# Side-chain swaps in a minibinder for methylated-DNA--protein-cysteine methyltransferase

The target is methylated-DNA--protein-cysteine methyltransferase.

Target sequence: MPAEFDAVLKTPFGALGVRTKGEAIAEIRFLPPGTPARKPKAALAGRACMQLAAYLDDPQAGFDLPLDPAGTPFQRRVWRAISAIPQGKTLTYGEIAQRLKSAPRAVGQACGRNPYPVVVPCHRVVAADGGLGGFASARGGWLLDAKRWLLSHEKAP

Starting binder sequence: MDKRLEAIKIAIKLFLKEPVKNGRRPTFKEFLEKYGDKFSERDLKVQGAAYAYIEEMSPEVLEELLR

A model of the two together, with the target as the first chain:
Amino acid sequence: MPAEFDAVLKTPFGALGVRTKGEAIAEIRFLPPGTPARKPKAALAGRACMQLAAYLDDPQAGFDLPLDPAGTPFQRRVWRAISAIPQGKTLTYGEIAQRLKSAPRAVGQACGRNPYPVVVPCHRVVAADGGLGGFASARGGWLLDAKRWLLSHEKAP
Amino acid sequence: MDKRLEAIKIAIKLFLKEPVKNGRRPTFKEFLEKYGDKFSERDLKVQGAAYAYIEEMSPEVLEELLR
């Protein structure tokens, strides 16, 4: 079933869809290039779009958004660790796994299930070999292009 | 509070203070003409990025954002 987004923001790498549930962000999703924009009508979707637009212009812009509770306890531990990675920095899947006393594959799976990419900055988690690894349970090169764009935007190593 | 998020809130507040003229409040160009020398270049960039959303929203929605 296609997700219904309350807003779609155009980006240099495609688009970002924003879905809200009550007073929280329920989902942020990478959308392919060419996806039409959709103007937000409600305050929360508008707040998200304004903050995402500010971040896309200035990578040091922060986020202050209520996120709907999601995920297993382990997934939330991973997403918290990801959220602590400063703009312009990266960690490897192995480094996060070591901090959480887990395995890199389990961390990678949790990263791929992140419901709030960009805001919870899973693009800052990379493979140990210097490659990007996966992204957003990726299919197709445009999702890896989005990760590459975000890292370059942040001037990450 | 992130200074960039604060700059956006200030732009919303200033937008809401402006009288409606010809059925609308100011464009970003008009905002720049009146307020551009009051903000840093960095603040103006993030305000500009947000302004497309600010000018499309009702006053009631914008007031909620200032909370």

Every structure and binding outcome here is computed, and none comes from a measurement.

## Design 1: L5F and Y53D

The L5F/Y53D variant is predicted to bind far less tightly than its parent, the starting binder. In the parent, L5 in helix 1 rests against target Q51, G62 and D64, while Y53 in helix 3 meets target L9, P40, C49 and M50. The variant cannot be placed reliably. A charged aspartate seems ill suited to the nonpolar patch around Y53, but either swap could be responsible, and neither is kept.

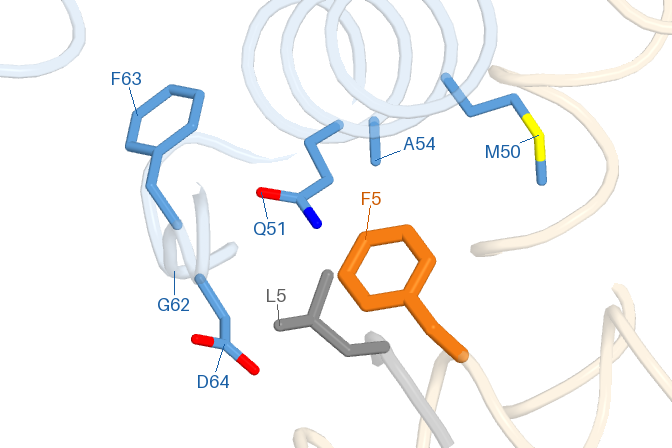
L5F, with the old side chain in gray, the new one in orange, and target residues including Q51, G62 and D64 in blue. In every panel, a dashed line is a polar contact in that particular model; a bond that most other predictions lack is treated as absent in the text.

## Design 2: L5T

L5T likely disfavors complex formation, and strongly. Threonine hydrogen-bonds to the backbone of target G62 and still touches D64, but loses leucine's contact with Q51. Elsewhere, binder I8 gains contact with target M50. These gains apparently cannot replace the packing of the larger, nonpolar leucine, so L5 stays.

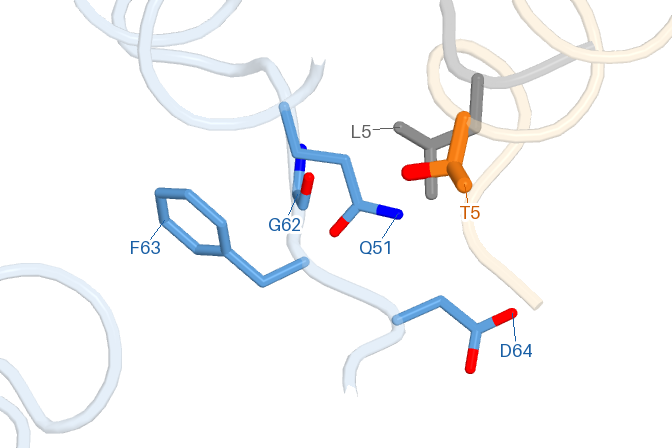
L5T beside target Q51, G62, F63 and D64.

## Design 3: A49R and I54F

With A49R and I54F, the design is probably a much worse binder. Both positions lie in helix 3, where the parent's A49 meets target A53 and its I54 meets target M50. No dependable arrangement emerges for the variant. Larger side chains may crowd this closely fitted surface, and both swaps are dropped.

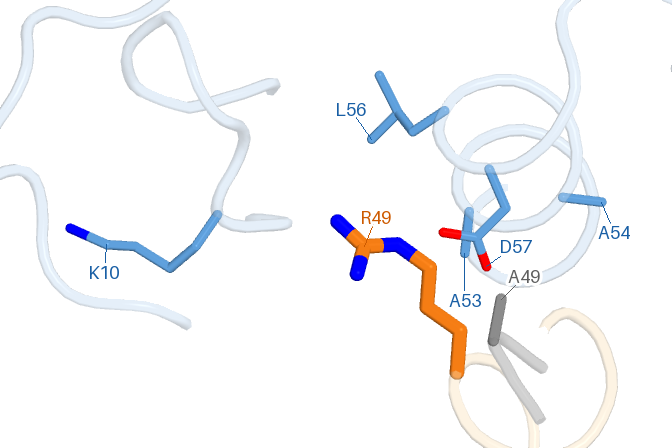
A49R near target A53, A54 and D57.

## Design 4: I8F

I8F is flagged for a possible large loss of affinity. The parent's I8, in helix 1, only grazes target M50 and A54. A phenyl ring could in principle reach farther, but the variant's position on the target is uncertain. The ring may disturb the binder's own packing, though the contacts do not establish a cause. I8 remains.

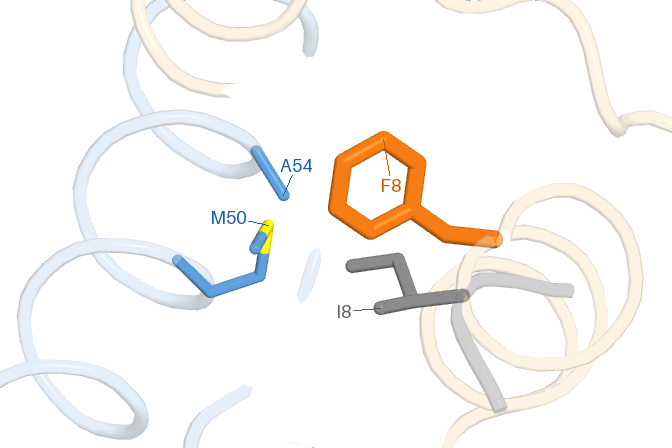
I8F alongside target M50 and A54.

## Design 5: E64I

The short version for E64I: likely better binding. In helix 4, both glutamate and isoleucine lean on target A43, while binder L5 loses its contact with target G62 in the variant. A nonpolar side chain may sit comfortably against alanine, but the contacts do not clearly explain the gain. This design becomes the parent.

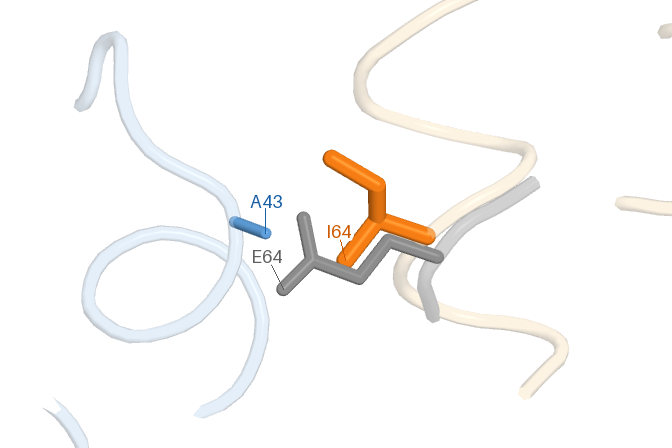
E64I next to target A43.

## Design 6: L5Y and Y53D

Consider L5Y with Y53D: the pair is predicted to hurt binding badly. This parent's L5 touches target Q51 and D64, and its Y53 covers target L9, P40, C49 and M50. The variant has no trustworthy placement. As in design 1, extra bulk at position 5 cannot be separated from a new charge at 53. The parent stands.

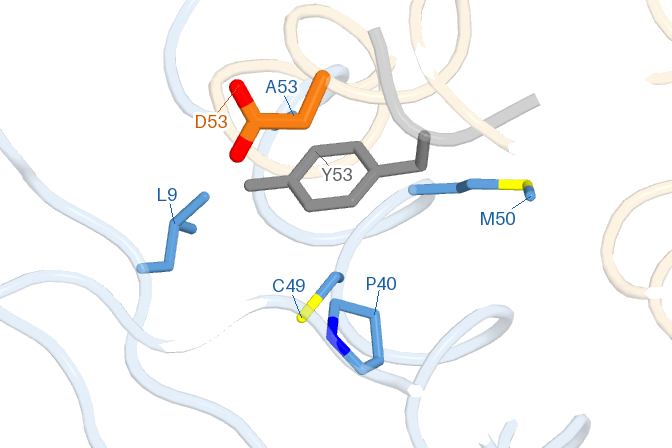
Y53D overlaid on the parent's pose, with target L9, P40, C49 and M50.

## Design 7: Y53L and V61F

The complex with the Y53L/V61F variant is modelled as far weaker than the parent's, and its geometry is unresolved. Leucine remains hydrophobic but lacks the flat ring that Y53 lays against the patch around target P40 and M50. Phenylalanine adds bulk in helix 4, where V61 touches target A43. Either could spoil the fit, and neither carries forward.

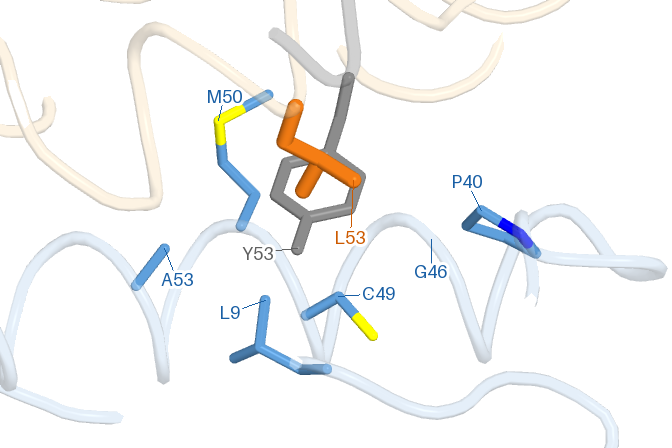
Y53L among target L9, P40, C49 and M50.

## Design 8: Y53F and E56A

Together, Y53F and E56A likely make complex formation much less favorable. Binder position 53 keeps its ring but loses its hydroxyl, and alanine removes the helix 3 carboxylate that forms a salt bridge with target K39. With no reliable model of the new contacts, either loss could matter. Both swaps are discarded.

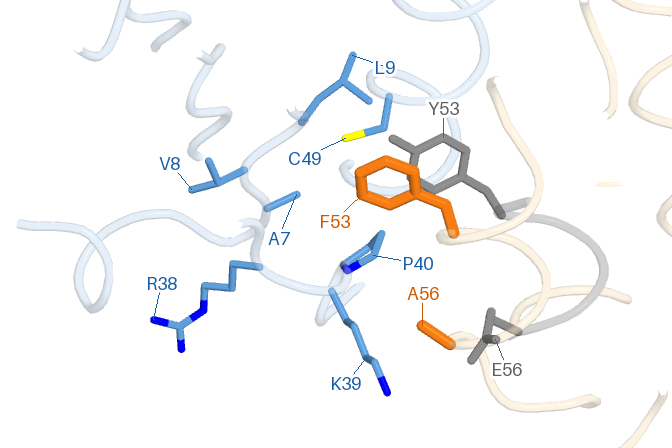
Y53F and E56A with target L9, K39, P40 and C49.

## Design 9: K21R and Y53D

K21R with Y53D probably makes a far worse binder, and the prediction leaves its placement in doubt. Binder K21 lies in a loop without lasting target contact, and arginine preserves its charge. Suspicion therefore falls on replacing Y53 at the target's nonpolar patch, although this pair does not isolate that swap. The parent is unchanged.

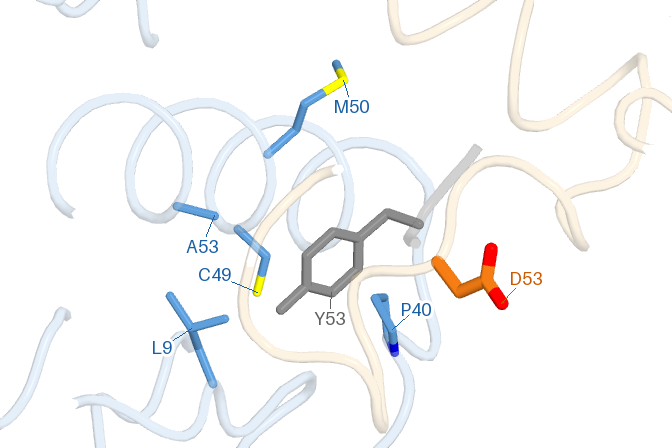
Y53D near target L9, P40, C49 and M50.

## Design 10: F31Y and E56A

The flag on F31Y and E56A is a possible steep drop in affinity. Binder F31, in helix 2, makes no consistent contact with the target, whereas E56 pairs with target K39. The new interface cannot be modelled with confidence. Alongside design 8, this suggests the salt bridge matters, but a hydroxyl at position 31 could also unsettle the binder's fold. Neither swap is retained.

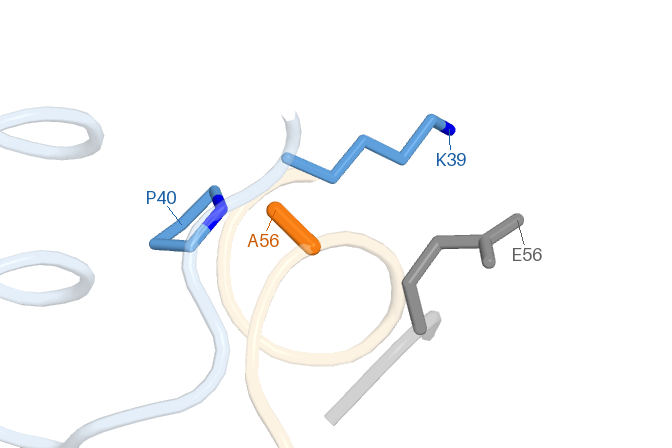
E56A superimposed on the parent's pose, beside target K39 and P40.

## Design 11: A52K and L65I

In short, A52K and L65I likely improve binding. Position 52 in helix 3 makes no sustained target contact as either alanine or lysine. In helix 4, I65 keeps leucine's contacts with target A43 and R47 but gives up M50, which binder I12 now touches. The gain might reflect this repacking or the added lysine. Both swaps join E64I in the new parent.

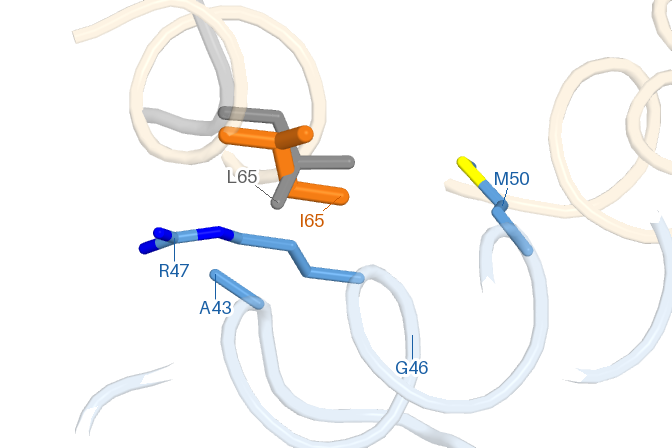
L65I with target A43, G46, R47 and M50.

## Design 12: Y53W and L62I

Take Y53W and L62I: together they are expected to hurt binding severely. The parent's L62, in helix 4, only brushes target M50, while Y53 nestles against target L9, P40, C49 and M50. The variant finds no convincing position. Tryptophan may be too large for that patch, or the beta-branched isoleucine may disturb helix 4. The parent stays.

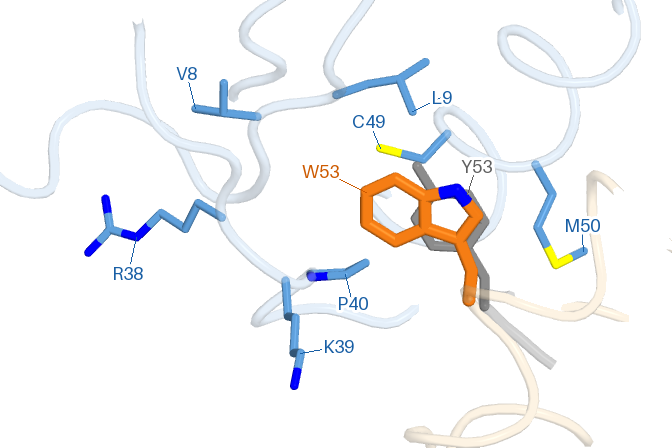
Y53W amid target L9, K39, P40, C49 and M50.

## Design 13: R4K and A49E

The R4K/A49E variant is computed to bind much less tightly than the parent. There, R4 in helix 1 forms a salt bridge with target D58 and touches A61, while binder A49 sits against target A53 and D57. The new contacts are uncertain. Lysine keeps the charge but has less reach than arginine, and glutamate could be both crowded and repelled by target D57. Both swaps are set aside.

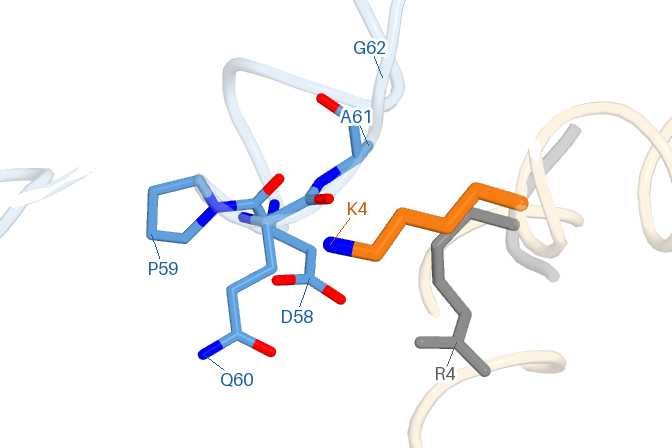
R4K laid onto the parent's pose, near target D58, Q60 and A61.

## Design 14: K45I and Y53F

K45I with Y53F likely works strongly against complex formation. The parent's K45, in helix 3, lies against target D57, so isoleucine removes a positive charge beside an acid. Y53F again removes the hydroxyl, and again no clear binding arrangement results. The hydroxyl may matter, but neither this design nor design 8 tests it alone. The parent is retained.

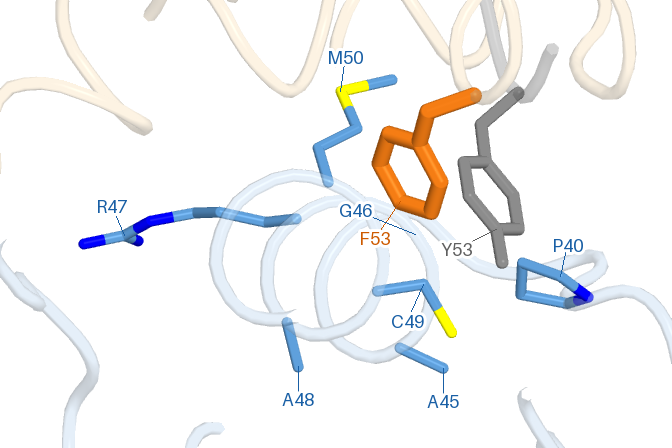
Y53F overlaid on the parent's pose, with target P40, G46, C49 and M50.

## Design 15: Y53D

Y53D alone probably gives a far worse binder. The parent's ring contacts target L9, P40, C49 and M50, whereas the variant cannot be positioned with any certainty. This time the swap is isolated, so it is sufficient for the predicted loss. Presumably aspartate leaves the patch unfilled and pays heavily to shed its surrounding water. Y53 stays.

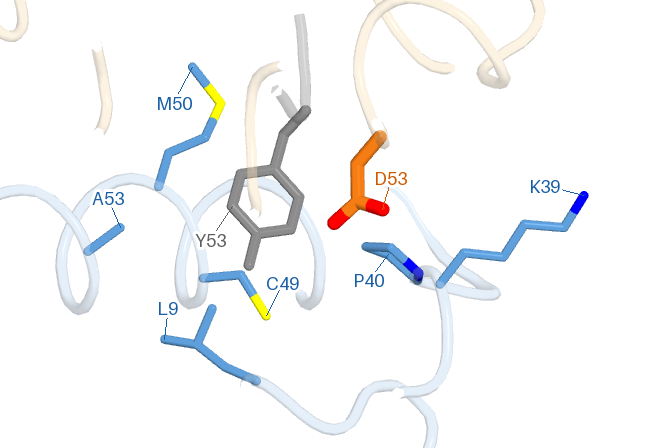
Y53D beside target L9, P40, C49 and M50.

## Design 16: K45R and I64E

K45R and I64E are flagged for a possible affinity gain. R45 keeps lysine's contact with target D57 and adds a salt bridge to it. Position 64 returns to its starting glutamate and still touches target A43. Since isoleucine is preferred there in design 5, the salt bridge is the more plausible source of the gain, though K45R is not tested alone. Both swaps are kept.

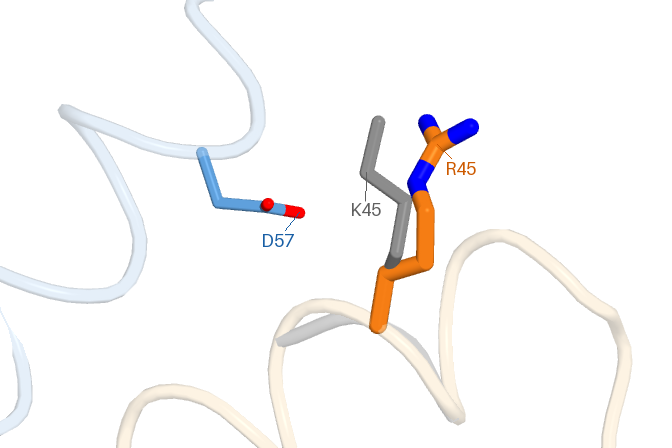
K45R next to target D57.

## The resulting binder: K45R, A52K and L65I

Design 16 ranks best overall and is predicted to bind far better than the start, with a confidently modelled interface. It differs from the start by K45R, A52K and L65I.

Final binder sequence: MDKRLEAIKIAIKLFLKEPVKNGRRPTFKEFLEKYGDKFSERDLRVQGAAYKYIEEMSPEVLEEILR

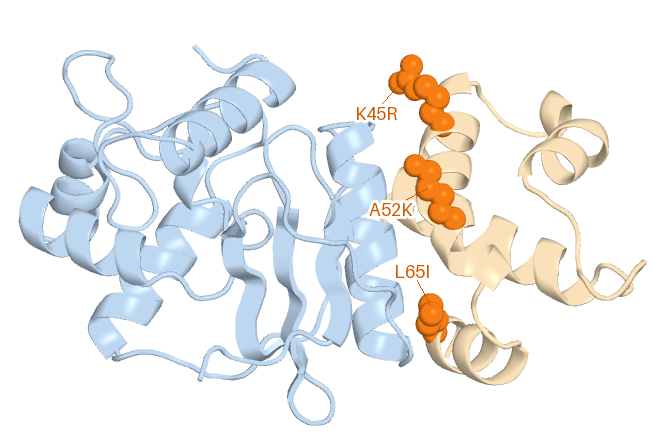
The whole final complex, with the target in pale blue, the binder in pale orange, and the K45R, A52K and L65I side chains as orange spheres.

## What this target wants from a binder

The predictions favor a closely fitted nonpolar center. Binder Y53 covers target L9, P40, C49 and M50, while binder I12, A50 and I54 also meet M50. Compact V46 and A49 face target A54 and A53, respectively. Binder M57 rests on target P40 and G46, and binder V61 and I65 gather at target A43, where position 64 accepts either glutamate or isoleucine. Near target Q51 and D64, leucine at position 5 is favored over threonine.

Around that center, the predictions favor complementary charges: binder R4 and R42 with target D58, R45 with target D57, and E56 with target K39. Binder D2 adds a hydrogen bond to the backbone of target G62.

The clearest swaps to avoid are L5T, I8F and Y53D, each predicted to weaken binding greatly on its own. Other replacements of Y53, large charged residues at position 49, aromatic residues at 5, 54 or 61, and E56A also call for caution, although their evidence comes only from paired swaps.